# Editing a minibinder against a PadR family transcriptional regulator

The binder covered a surface made of helices, strands and a glycine-rich loop on a PadR family transcriptional regulator from Actinomycetes. This patch offered tyrosine rings to pack against, backbone groups for hydrogen bonds, and several positively charged side chains.

Target sequence: MSDSTTDWPLPWVRAAMGTAVLACLETADLHGYAIAERLGERGFGRPKGGSLYPLLGALEAGGAIEASWVPGERGPGRRTYALTVTGRSQLAAEREGWARLVAALSPQPSREGVVAG

Starting minibinder, 72 residues: SRLERALDRAGERILALLRRGRWAEAHRVFQAFLRTYPAQRPTLEIYVQDDYADLMPDGDPAALEVVFADDD

Modelled complex:
Amino acid sequence: MSDSTTDWPLPWVRAAMGTAVLACLETADLHGYAIAERLGERGFGRPKGGSLYPLLGALEAGGAIEASWVPGERGPGRRTYALTVTGRSQLAAEREGWARLVAALSPQPSREGVVAG
Amino acid sequence: SRLERALDRAGERILALLRRGRWAEAHRVFQAFLRTYPAQRPTLEIYVQDDYADLMPDGDPAALEVVFADDD
């Protein structure tokens, strides 16, 4: 978490990083270095390997992502990650949860005329 | 966390040594990390493997065999 370029407070970045990783993998299979680049492009800052790779390991252990070996064109191959069926479901649920969190922080127009018990 | 900082230091040092062709020294850094964090071997291997492939795309894959060798 030492990237100097983020659009958000660091506690928010830390809370959302798992969802952000899944979002990066939604449209492409990526190796870890590319995931870090995509996170930076999304405004989350570029995580260092010491925070990224334990997170990838946890997502893999939980079944949300899976790894495969992809041969290099002229040099070493790399471990590439893809969303699983479980991972796509998790991403959808987390996006809905984040949207609900935003709604909970917003003005509550339907509650303005109702006495809460 | 302490682990995340240790991973950063070990990974960055190993990759810097690999860039300079200093494979045996990179191996020693890898082994030193494992003395404190033996359960984190796969994490550090994946970190170094992935970053080596991207940062040094013409790099010799044999370097990783040397770095990750067991000390048995």
């Amino acid at each position: 978490m030492s990237d100097s370029t983020t659009d958000w407070p660091l506690p928010w970045v830390r809370a959302a990083m798992g969802t952000a990783v899944l979002a990066c993998l939604e449209t492409a299979d990526l190796h870890g270095y590319a995931i870090a680049e995509r996170l930076g492009e999304r405004g989350f800052g570029r995580p260092k390997g010491g925070s990224l790779y334990p997170l990838l390991g946890a997502l893999e252990a939980g079944g949300a992502i899976e790894a495969s070996w992809v041969p290099g064109e002229r040099g070493p191959g790399r471990r590439t990650y893809a969303l699983t069926v479980t991972g796509r479901s998790q991403l959808a649920a987390e996006r809905e949860g984040w949207a609900r969190l935003v709604a909970a922080l917003s003005p509550q127009p339907s509650r303005e005329g109702v006495v809460a018990g | 966390s302490r682990l995340e900082r240790a991973l950063d230091r070990a990974g960055e040092r190993i990759l810097a040594l690999l860039r300079r062709g200093r494979w045996a020294e990179a191996h020693r850094v890898f082994q030193a990390f494992l003395r404190t964090y033996p359960a984190q071997r796969p994490t550090l291997e994946i970190y170094v493997q992935d970053d080596y492939a991207d940062l040094m795309p013409d790099g010799d894959p044999a370097a990783l065999e040397v770095v990750f060798a067991d000390d048995d």

The binder's first helix lay against target residues K48, G50, S51 and P54. Its third helix made most of the contacts, around the target's Y33 and Y53 and along P76 to R79. Below, names such as Y53 always denote target residues, while binder residues are given by position.

All structures and binding outcomes here were computed, and none was measured. Each design was made from, and compared with, the best one so far, called the parent.

Design 1. In silico, the combination of E to N at position 4, T to I at position 43 and D to A at position 54 raised affinity. The asparagine touched G50 but no longer S51, and the isoleucine offered a more hydrophobic surface to Y53 and P54. The alanine stayed against Y33, giving up a hydrogen bond to H31 and a salt bridge with R78. No single edit could be credited, and all three were carried forward.

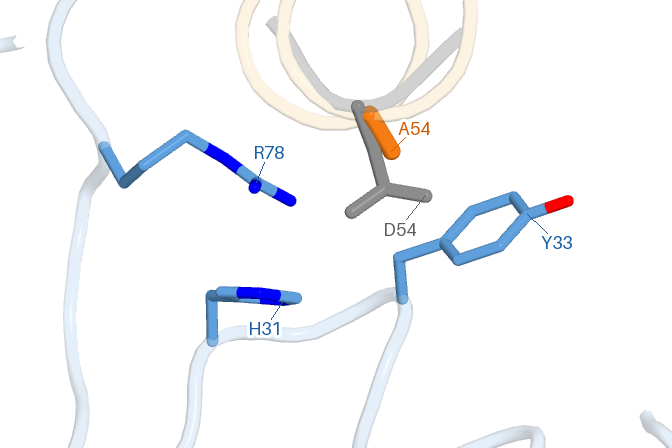
D to A at position 54, with the old side chain in gray, the new one in orange and target residues H31, Y33 and R78 in blue. Dashes in these pictures mark polar contacts in a single prediction; the text goes by what most predictions agree on, which may be fewer bonds.

Design 2. The variant with N to E at position 4 was predicted to bind more strongly than the parent. The restored glutamate in the first helix regained S51 and formed a salt bridge with R14, a charge pairing that probably explained the gain. This became the parent, and it implied that the earlier benefit came from position 43, position 54 or both.

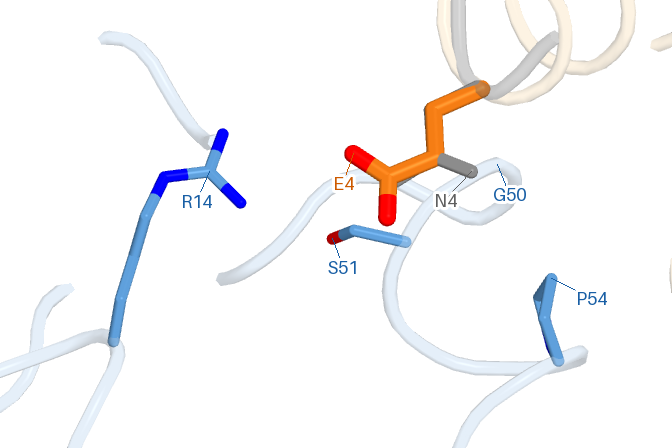
N to E at position 4, with target residues R14, G50, S51 and P54.

Design 3. In modelled binding, L to A at position 55 left the binder on par with the parent, which was retained. Shortening this third-helix side chain removed its contact with Y33. Position 51 also lost its hold on Y33 and Y53, while position 50 gained packing against Y33. The leucine appeared dispensable.

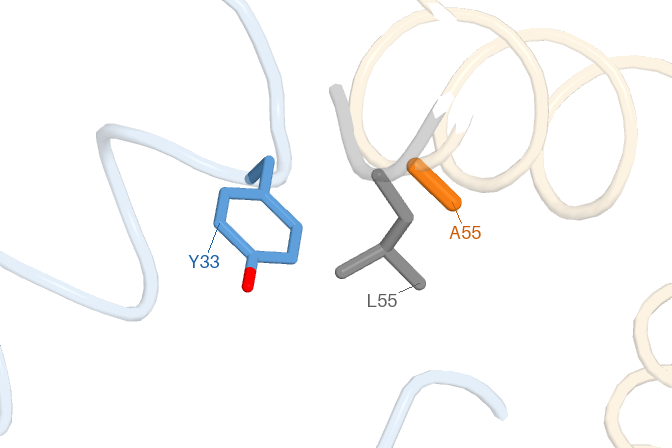
L to A at position 55, with the target's Y33.

Design 4. Carrying D to N at position 8, G to A at position 11 and Y to M at position 47, the binder was impaired in predicted binding. Position 8 kept its contacts with K48 and G50, and position 11 still had no lasting partner. Methionine lay against G49 and Y53, as tyrosine had, and added G50, but position 7 lost P54 and position 51 lost Y33 and Y53. Removing the aromatic ring was a plausible but unisolated cause. The edits were dropped.

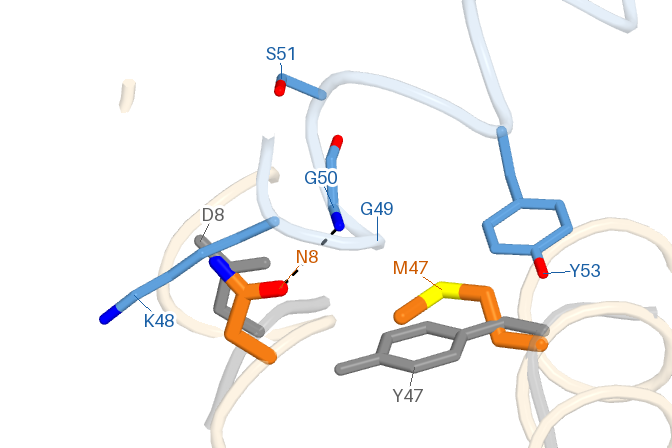
D to N at position 8 and Y to M at position 47, with target residues K48 to S51 and Y53.

Design 5. With D to Q at position 51, recognition of the target was expected to improve. The longer, neutral side chain kept the Y33 contact and the hydrogen bond to Y53, and now also packed against Y53. Glutamine probably suited these aromatic neighbours better than a short, charged aspartate. Position 8 also gained a hydrogen bond to the G49 backbone. This design became the parent.

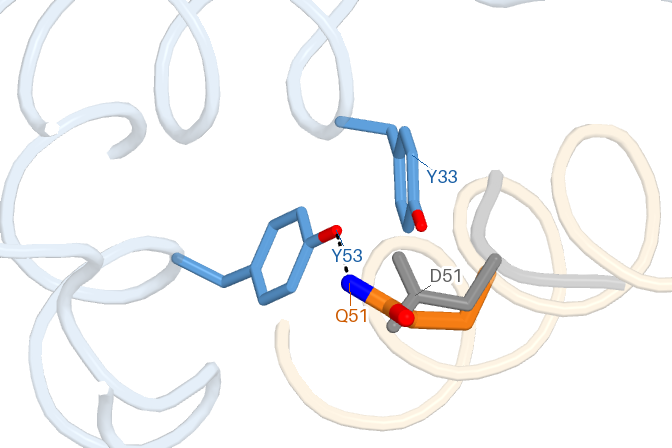
D to Q at position 51, with the target's Y33 and Y53.

Design 6. The binder was altered by Y to Q at position 47, Q to V at position 49 and A to V at position 54. Its modelled grip was greatly loosened. All three third-helix positions kept their packing partners, but valine's side chain could not replace the hydrogen bond from position 49 to the G77 backbone. Position 51 lost its Y33 contact and its bond to Y53, and position 8 its bond to G49. The blame could not be apportioned, and the parent stood.

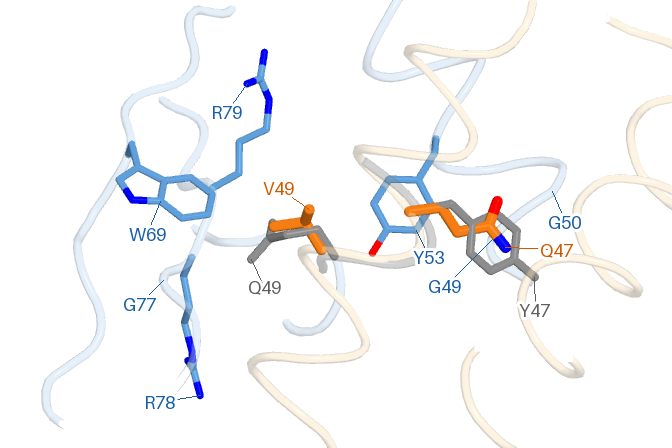
Y to Q at position 47 and Q to V at position 49, with target residues including G49, Y53, W69 and G77.

Design 7. In silico, A to L at position 54 lowered affinity. Leucine still touched Y33, but position 51 stopped packing against both target tyrosines, and position 50 traded its hydrogen bond to G32 for one to R78. The extra bulk seemed to displace its neighbours, so alanine stayed.

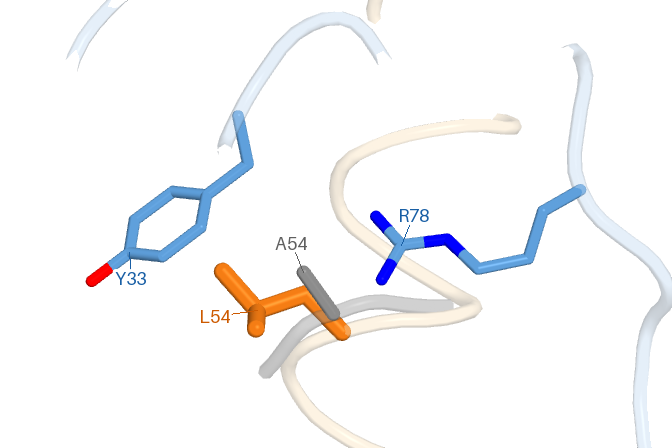
A to L at position 54, with the target's Y33 and R78.

Design 8. The variant with H to R at position 27, Q to N at position 49 and V to E at position 66 was predicted to bind about as well as the parent. Positions 27 and 66, in the second and fourth helices, had no persistent target contact before or after. Asparagine kept the bond to G77 but lost W69, while position 64 picked up P76. None of the edits was kept.

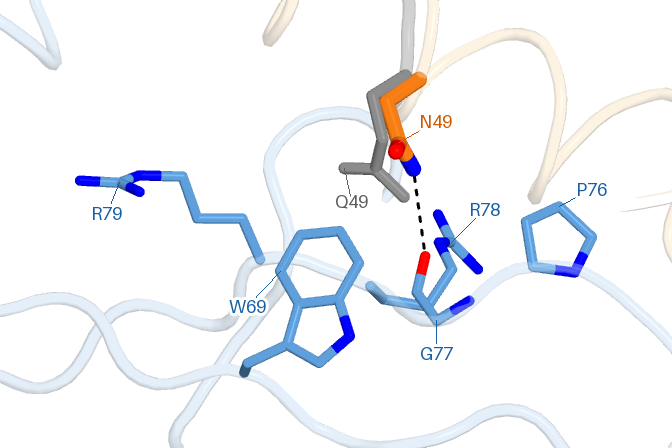
Q to N at position 49, with target residues W69 and P76 to R79.

Design 9. In computed binding, P to V at position 61 made the binder neither superior nor inferior to the parent. Proline in the fourth helix had touched G75 and P76, whereas valine met only P76. A small nonpolar contact apparently sufficed, and the parent was retained.

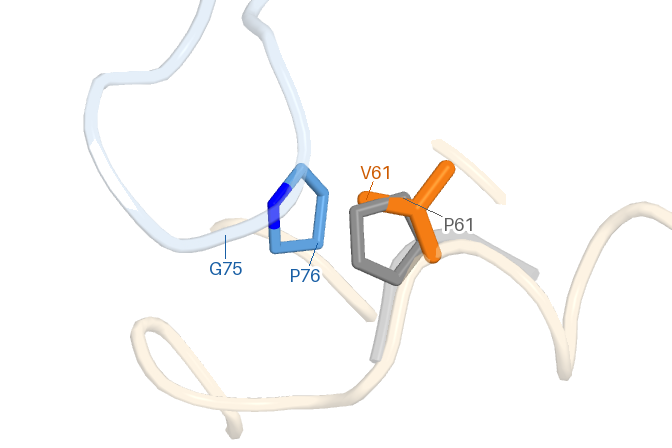
P to V at position 61, with the target's G75 and P76.

Design 10. Carrying Y to E at position 47, the binder was severely impaired in predicted binding. Glutamate still reached G49 and Y53, and position 8 lost its bond to G49, a small change for so large a drop. More likely, a carboxylate was costly to bury where a broad ring had covered the target. Tyrosine stayed.

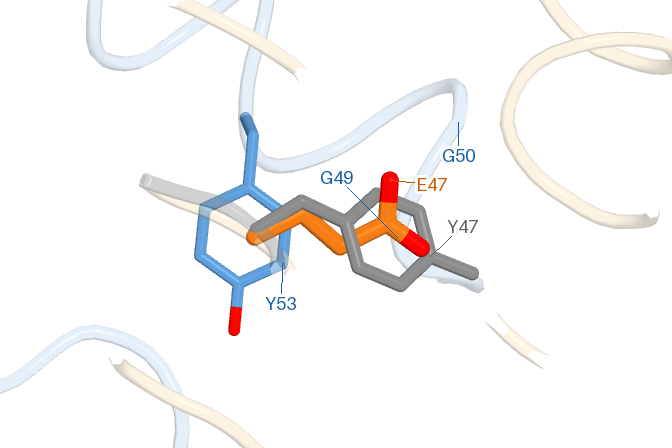
Y to E at position 47, with target residues G49, G50 and Y53.

Design 11. With D to E at position 50, L to I at position 55 and P to H at position 57, recognition was expected to deteriorate sharply. Aspartate had hydrogen-bonded to Y53 and the backbones of G32 and Y33. Glutamate kept only the Y33 bond, though it gained a salt bridge with R78. Position 55 left Y33, position 51 lost its tyrosine packing, position 8 lost G49, and loop position 57 still only grazed the target. The longer acid may have disrupted a close-fitting network, but it was not tested alone. The edits were discarded.

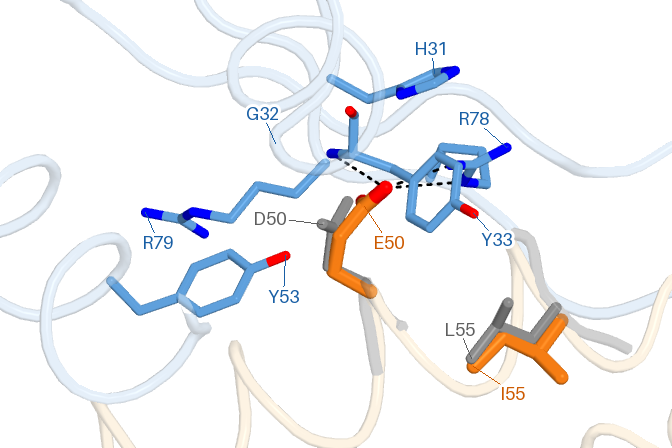
D to E at position 50 and L to I at position 55, with target residues including G32, Y33, Y53 and R78.

Design 12. The binder was altered by E to D at position 4, L to V at position 7 and P to I at position 57. Its predicted grip was loosened. Both shortened first-helix residues kept G50, but position 4 lost R14 and S51, and position 7 lost P54. Position 57 remained marginal. Insufficient reach was the likely problem, and the parent stood.

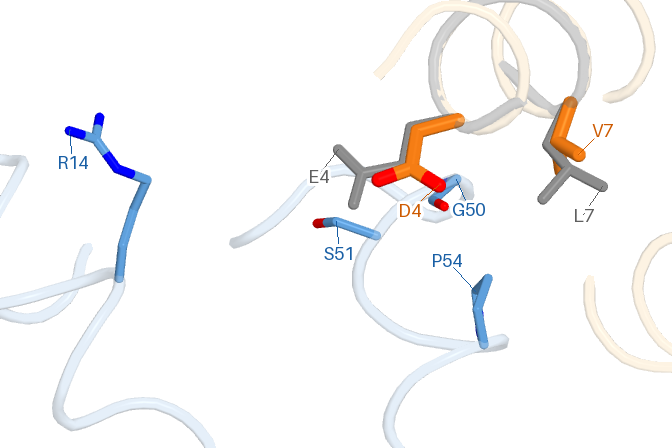
E to D at position 4 and L to V at position 7, with target residues R14, G50, S51 and P54.

Design 13. In silico, A to Y at position 53 reduced affinity. The ring touched P76 and R78, as alanine had, but position 52 lost P76, and positions 8 and 49 lost their bonds to G49 and G77. The bulky residue probably crowded the target's loop, and it was not kept.

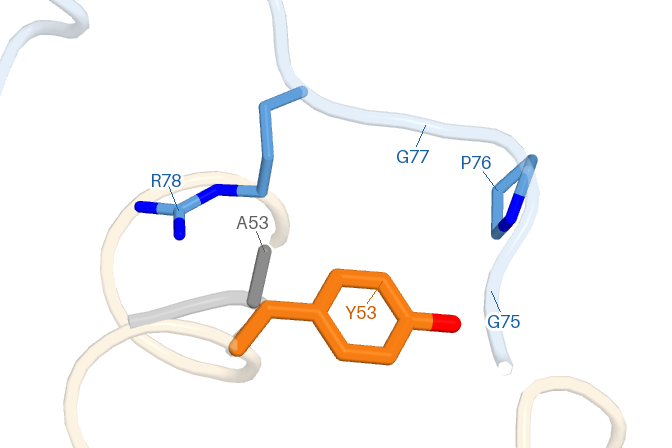
A to Y at position 53, with target residues G75 to R78.

Design 14. The variant with Q to N at position 49 alone was predicted to bind on par with the parent. The shorter amide preserved both the W69 contact and the bond to G77, suggesting that either length could serve. Glutamine stayed.

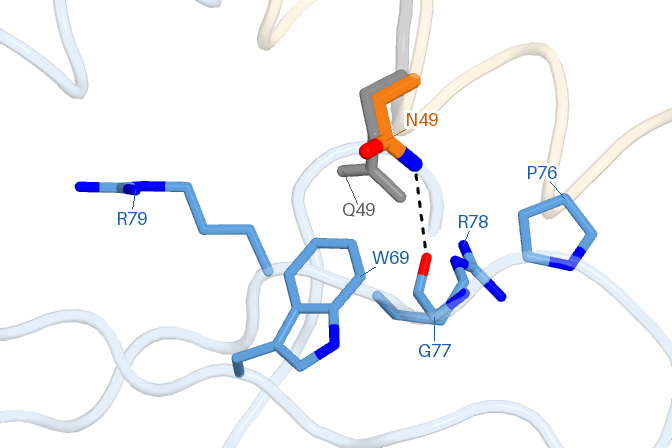
Q to N at position 49, with target residues including W69 and G77.

Design 15. In modelled binding, L to M at position 55, M to A at position 56 and P to L at position 61 left the binder level with the parent, which was retained. Position 55 lost Y33, loop position 56 still only brushed P76, and position 61 kept G75 and P76. The bond from position 8 to G49 vanished here too, so its loss alone was unlikely to explain the earlier declines.

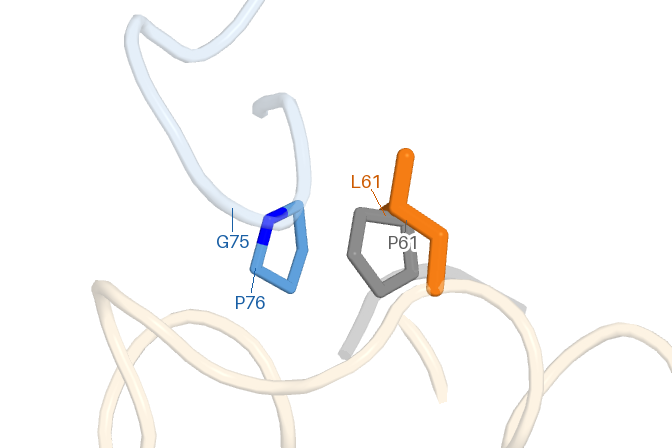
P to L at position 61, with the target's G75 and P76.

Design 16. With L to H at position 55, recognition was expected to continue essentially unaltered. Histidine took over leucine's contact with Y33, while position 51 lost its own contact with that ring at no evident cost. The edit was not carried forward.

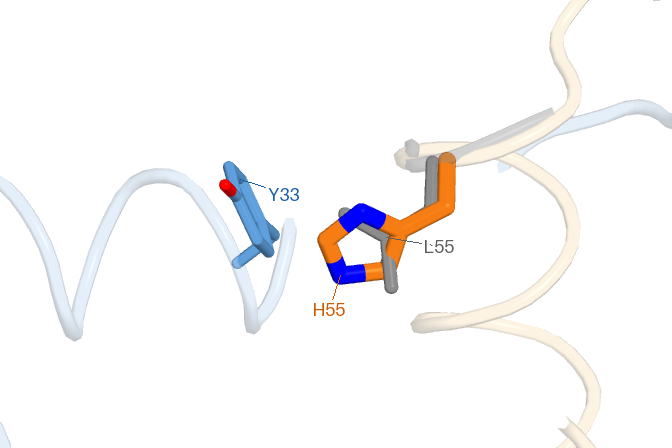
L to H at position 55, with the target's Y33.

The best design overall was design 5: SRLERALDRAGERILALLRRGRWAEAHRVFQAFLRTYPAQRPILEIYVQDQYAALMPDGDPAALEVVFADDD

It carried T to I at position 43, D to Q at position 51 and D to A at position 54. Its predicted binding was far better than that of the starting design, and its interface was modelled with confidence.

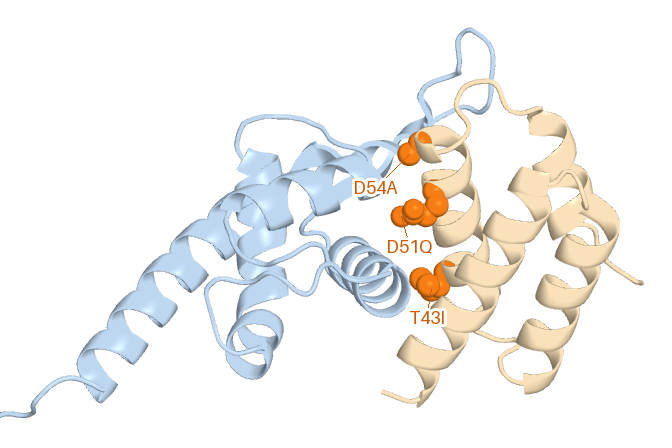
The final complex, with the target in pale blue, the binder in pale orange and side chains that differ from the start as orange spheres.

The predictions favored a third helix fitted closely around the target's Y33 and Y53. That meant tyrosine at position 47, a short, hydrogen-bonding aspartate at 50 and a neutral glutamine at 51, supported by isoleucine at 43 and small alanines at 53 and 54. On the first helix, they favored glutamate at position 4, long enough to reach R14, and probably leucine at 7 against P54. Either amide served at position 49, and positions 55 and 61 tolerated several side chains. The predictions argued against an acid at position 47 and bulk at 53 or 54, and less directly, through combined edits, against lengthening position 50 or shortening positions 4 and 7.